# Substitutions in a nanobody directed at RsfS

The target was ribosomal silencing factor RsfS from Bacillota.

Target sequence: METKELTQKICEILDFKKAEDITVMDVAELTVIAENFVVATGLNTQHVNSLAENLEDELAKIGVEPIRTEGMREGRWAVLDYGSVIVHIFNDETRLLYSLDKLWGRADNVTKFGRE

Starting nanobody, numbered sequentially along the chain: EVQLLESGGGEVQPGGSLRLSCAASGFTSGPSMDSWYRQAPGKQREWVSTIILLNIPFYAESVKGRFTISRDNAKNTLYLQMSSLRAEDTAVYYCAKIIITDEGGEPVVLEYWGQGTLVTVKP

All structures and outcomes were computed rather than measured, with binding predicted from a model's scoring of the interface.

## Glutamate in place of Leu53, aspartate in place of Leu54 and Ile100

Together, these binder substitutions ranked far worse than the starting design. The CDR2 leucines had covered target Arg68, Thr69, Glu70, Trp77 and Val79, while Ile100 in CDR3 met target Arg76, Trp77 and Leu96. No reliable complex emerged. Burying carboxylates near target Glu70 may have been costly, although no substitution was isolated.

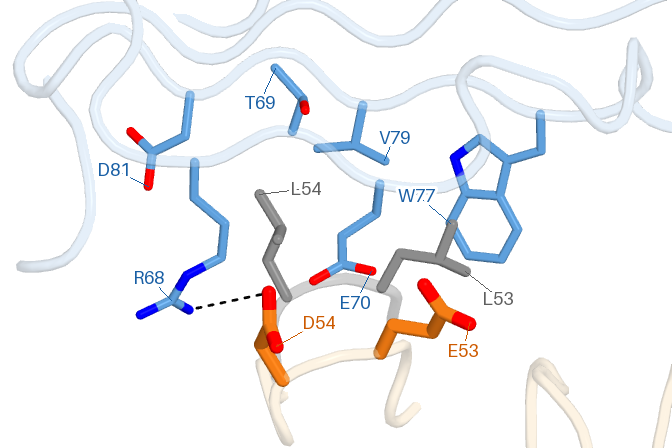
Aspartate in place of Leu54 and glutamate in place of Leu53 near target Arg68, Glu70 and Trp77, with old side chains gray, new ones orange and target residues blue. Dashes in these pictures mark polar contacts in a single prediction; the text counts only contacts that most of the models share.

## Alanine in place of Leu54

Predicted affinity fell sharply with alanine alone. The leucine had hydrogen-bonded through its backbone to target Arg68 and Glu70, and rested against them, Thr69 and Val79. Alanine could offer the same backbone, yet the binder's placement became uncertain, suggesting that side-chain packing mattered.

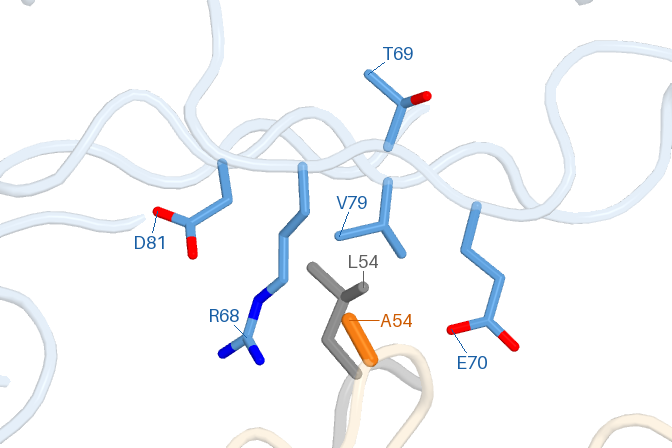
Alanine in place of Leu54, beside target Arg68, Thr69, Glu70 and Val79.

## Tyrosine in place of Leu53

Tyrosine at this CDR2 position ranked worse. Leucine had lain against target Glu70, Trp77 and Val79. An aromatic ring may have fitted poorly there, but no dependable structure showed how.

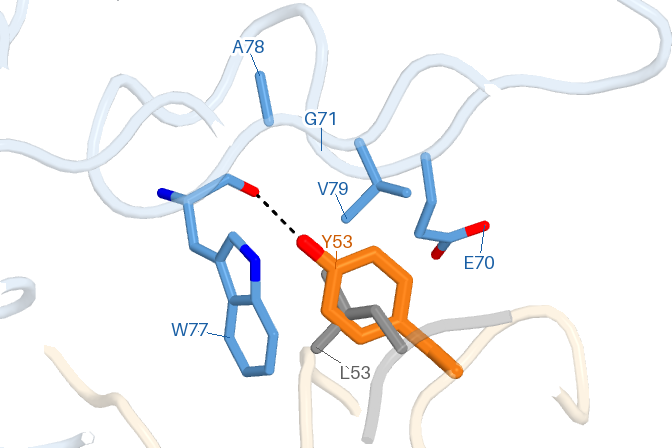
Tyrosine in place of Leu53, beside target Glu70, Trp77 and Val79.

## Threonine in place of Leu53

Threonine was also inferior by the score. Its short, hydroxyl-bearing branch perhaps replaced leucine poorly against target Trp77 and Val79, although its contacts could not be assigned.

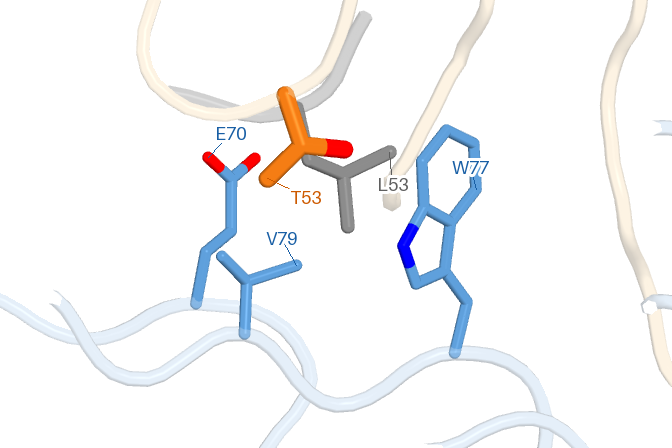
Threonine in place of Leu53, near target Glu70, Trp77 and Val79.

## Valine in place of Pro107

This CDR3 substitution was predicted to diminish binding. Proline had touched target Asn91, whereas the valine variant had no trustworthy placement, leaving the cause unclear.

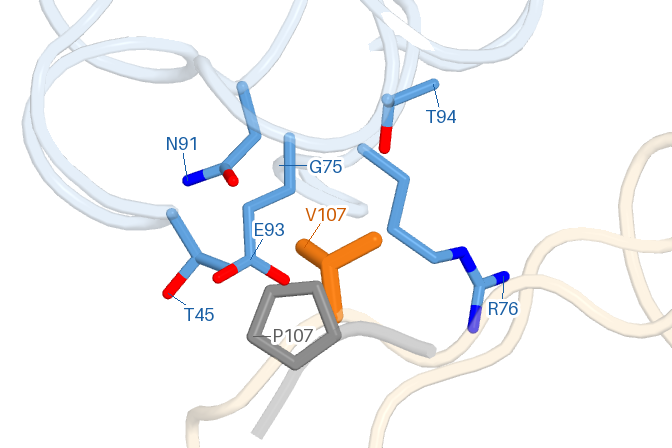
Valine in place of Pro107, near target Arg76, Asn91 and Glu93.

## Tyrosine in place of Ile52

With tyrosine here in CDR2, the design ranked far worse. Isoleucine had leaned on target Trp77. The variant did not dock convincingly, possibly because the larger ring lacked room.

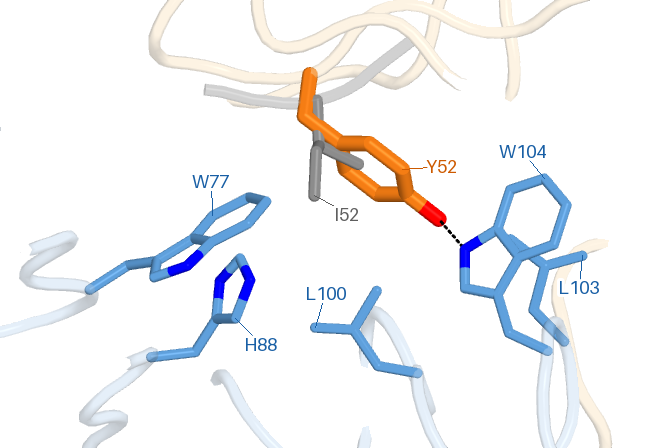
Tyrosine in place of Ile52, among target Trp77, His88 and Trp104.

## Serine in place of Thr50, lysine in place of Leu53, tyrosine in place of Ile100

Predicted affinity was essentially unchanged, and the starting design remained the running best. Binder position 50 exchanged target Leu103 for Trp104. Lysine kept leucine's partners, presumably through its hydrocarbon stem, and added a salt bridge to target Glu74. Tyrosine retained target Arg76 but traded Trp77 and Leu96 for Glu93 and Leu97. Gains and losses may have cancelled.

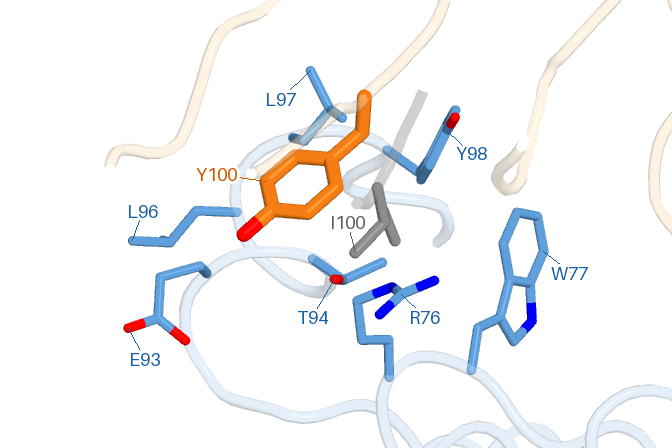
Tyrosine in place of Ile100, near target Arg76, Glu93 and Leu97.

## Threonine in place of Pro31, tryptophan in place of Tyr59, lysine in place of Ile100

This combination ranked worse. Binder Pro31, in CDR1, and Ile100 had both contacted target Arg76 and Trp77, while binder Tyr59 had no steady partner. Lysine might have repelled the arginine, but the complex was too uncertain to tell, and the substitutions were not separated.

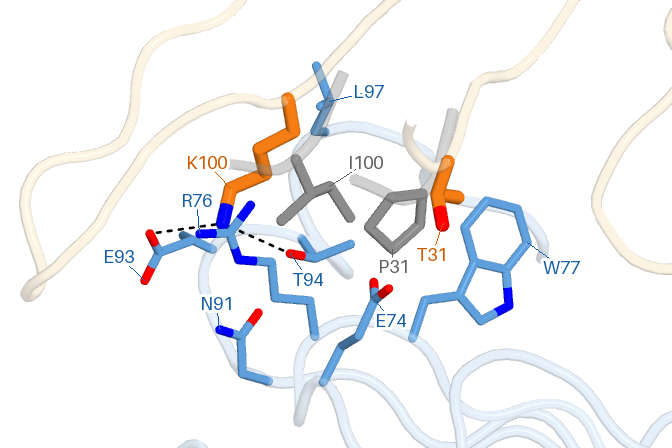
Lysine in place of Ile100 and threonine in place of Pro31, around target Arg76 and Trp77.

## Proline in place of Leu53

Predicted affinity rose with proline, and this design became the running best. Proline preserved the contacts with target Glu70, Trp77 and Val79, while neighbouring binder Leu54 gained target Asp81. Since proline had the same partners as leucine, its ring may have helped by holding CDR2 in a suitable shape.

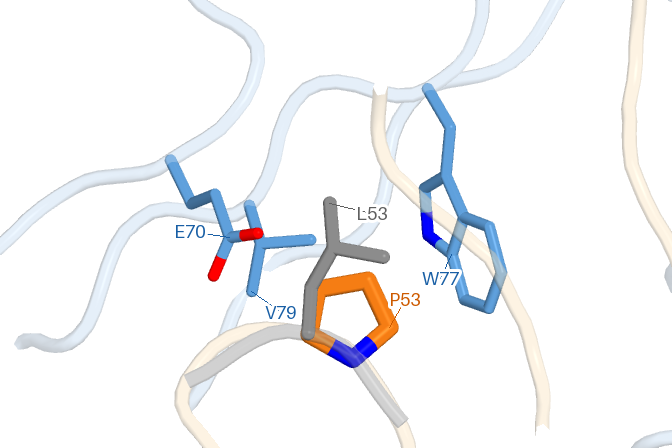
Proline in place of Leu53, against target Glu70, Trp77 and Val79.

## Leucine in place of Phe58

Leucine at this CDR2 position ranked far better and was carried forward with Pro53. In the running best, phenylalanine had touched target Leu30 and Phe37; leucine kept both and reached Trp104. Binder Tyr37, Trp47 and Ile52 also gained target Leu103, Leu30 and Trp104, respectively, although the contact with target Asp81 disappeared. A smaller, more flexible side chain plausibly let the hydrophobic surfaces settle closer together.

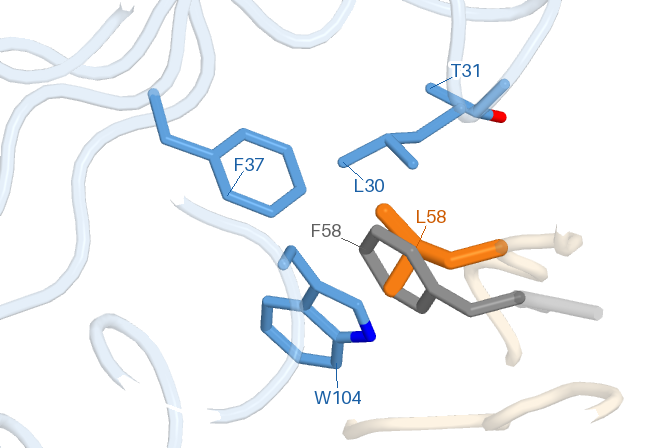
Leucine in place of Phe58, among target Leu30, Thr31, Phe37 and Trp104.

## Arginine in place of Asp102

Arginine in CDR3 was predicted to diminish binding greatly. Aspartate had only grazed target Arg76, whereas arginine formed a salt bridge with target Glu93. Despite some new packing elsewhere, binder Tyr37, Ile52 and Leu58 lost target Leu103, Trp104 and Leu30, respectively. The ion pair may have come at the expense of hydrophobic fit.

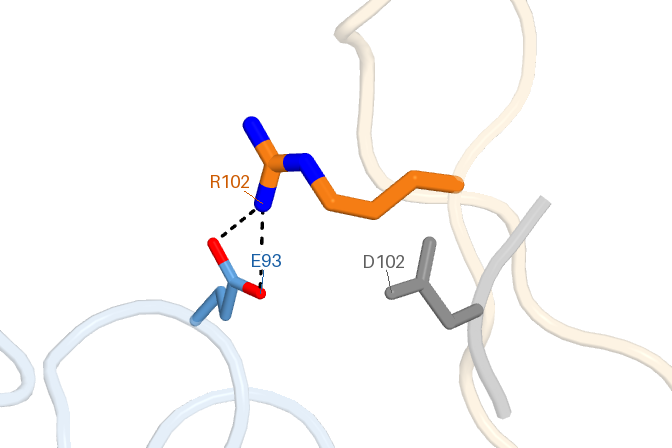
Arginine in place of Asp102 near target Glu93, with the old binder superimposed on the new pose.

## Tyrosine in place of Ile52, alongside Pro53 and Leu58

In this background, tyrosine again ranked far worse. Isoleucine now nestled against target Phe37, Trp77 and Trp104, and its replacement left no credible complex. The repeated result suggested that this aromatic cluster had little space for another ring.

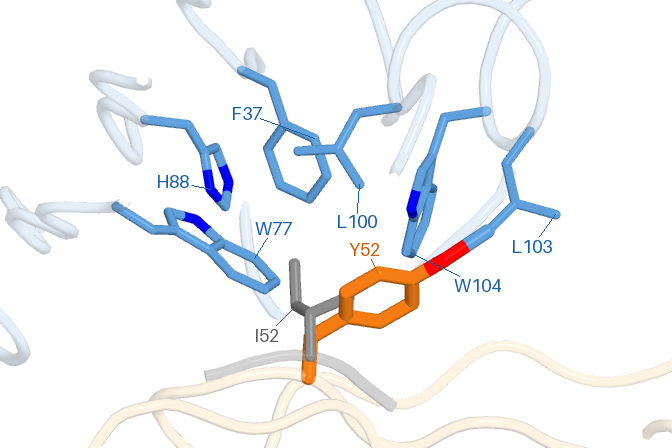
Tyrosine in place of Ile52, among target Phe37, Trp77 and Trp104.

## Glycine in place of Leu54

Predicted affinity fell steeply with glycine. The backbone hydrogen bonds to target Arg68 and Glu70 survived, but leucine's packing vanished. Binder Ile52, Pro53 and Ile100 also lost target Trp104, Val79 and Trp77, respectively. Like the alanine trial, this implied that the backbone bonds needed support from a substantial side chain.

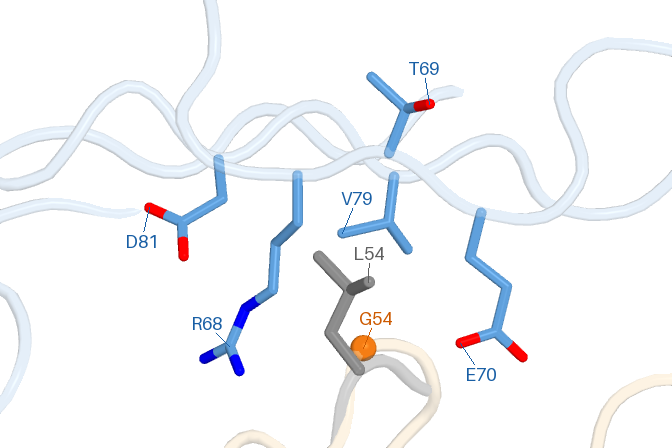
Glycine in place of Leu54, beside target Arg68, Glu70 and Val79.

## Tyrosine in place of Pro31, leucine in place of Ile52, glutamine in place of Leu54

The combined substitutions were far inferior by the score. Binder Pro31 and Ile52 had shared target Trp77, and binder Leu54 had covered the target strand from Arg68 to Glu70. Altered shape or added polarity could have been responsible, but no reliable arrangement was available to distinguish them.

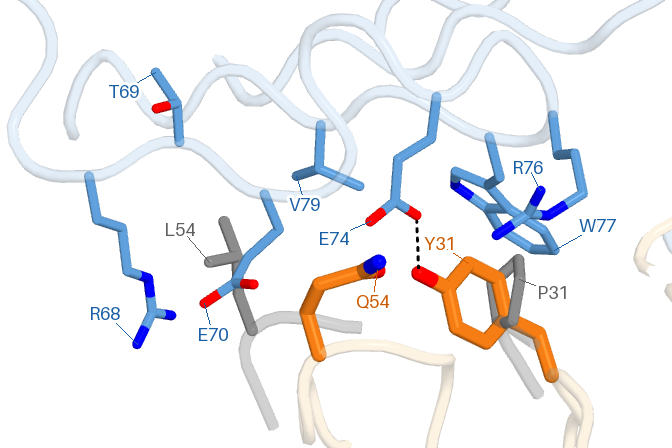
Glutamine in place of Leu54 and tyrosine in place of Pro31, near target Arg68, Glu70, Arg76 and Trp77.

## Leucine in place of Thr28, arginine in place of Asp102, aspartate in place of Pro107

This set ranked better, and all three substitutions entered the running best. Position 28 in CDR1 had no steady contact before or after. Binder Pro107 had skimmed target Asn91, Glu93 and Thr94, whereas aspartate lay against target Arg76 and formed a salt bridge with it. Binder Arg102 merely brushed that arginine. Meanwhile, binder Ile52 lost target Trp104, and binder Ile100 lost a backbone hydrogen bond to target Arg76.

The new bridge was a plausible source of the gain, especially as Arg102 alone had ranked far worse, but this trial did not isolate it.

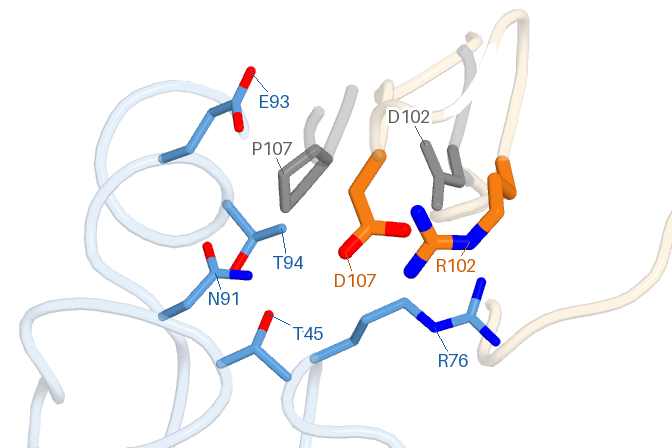
Aspartate in place of Pro107 and arginine in place of Asp102, near target Arg76, Asn91 and Glu93.

## Aspartate in place of Gly104

The ranking hardly moved with this CDR3 aspartate, and it was not kept. Neither residue made steady contact with the target, consistent with a position outside the interface.

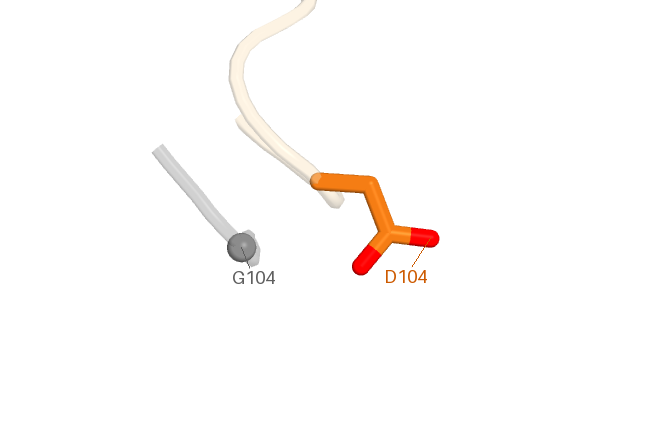
Aspartate in place of Gly104, with no target residue near enough to draw.

## Leucine in place of Pro53

Restoring leucine made predicted affinity fall markedly. It still met target Glu70, Trp77 and Val79, but binder Pro31, Ile100 and Val109 lost target Trp77, Arg76 and Thr94, respectively. Like charges also drew close: binder Arg102 to target Arg76, and binder Asp107 to target Glu93. These wider changes supported the inference that proline helped orient the binder.

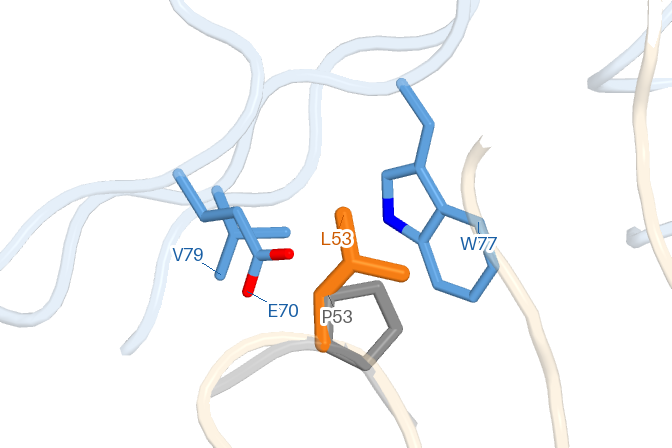
Leucine in place of Pro53, against target Glu70, Trp77 and Val79.

## The resulting design and the target's preferences

The overall best design carried Leu28, Pro53, Leu58, Arg102 and Asp107. It ranked far better than the start, and its interface was modelled with confidence.

Final sequence: EVQLLESGGGEVQPGGSLRLSCAASGFLSGPSMDSWYRQAPGKQREWVSTIIPLNIPLYAESVKGRFTISRDNAKNTLYLQMSSLRAEDTAVYYCAKIIITREGGEDVVLEYWGQGTLVTVKP

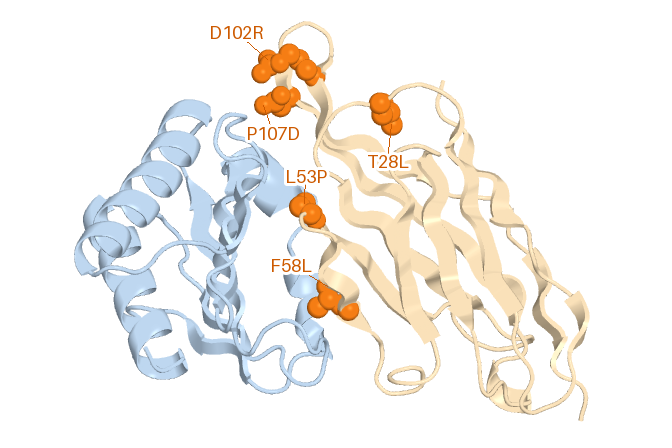
The final complex, with the target pale blue, the binder pale orange and side chains that differ from the start as orange spheres.

The predictions favored a largely nonpolar CDR2 at the heart of the interface: compact Ile52 against target Phe37 and Trp77, rigid Pro53 against target Glu70, Trp77 and Val79, and aliphatic Leu58 among target Leu30, Phe37 and Trp104. Binder Leu54 supplied both side-chain packing and backbone hydrogen bonds along target Arg68 to Glu70. Around this core, binder Pro31 and Ile100 covered target Arg76 and Trp77, and an acidic residue at binder position 107 paired with that arginine, though its benefit was seen only in combination.

The predictions disfavored tyrosine at binder position 52, tyrosine or threonine at 53, truncation at 54 and arginine alone at 102. Overall, they favored preserving the hydrophobic fit, since a new salt bridge did not reliably raise predicted affinity.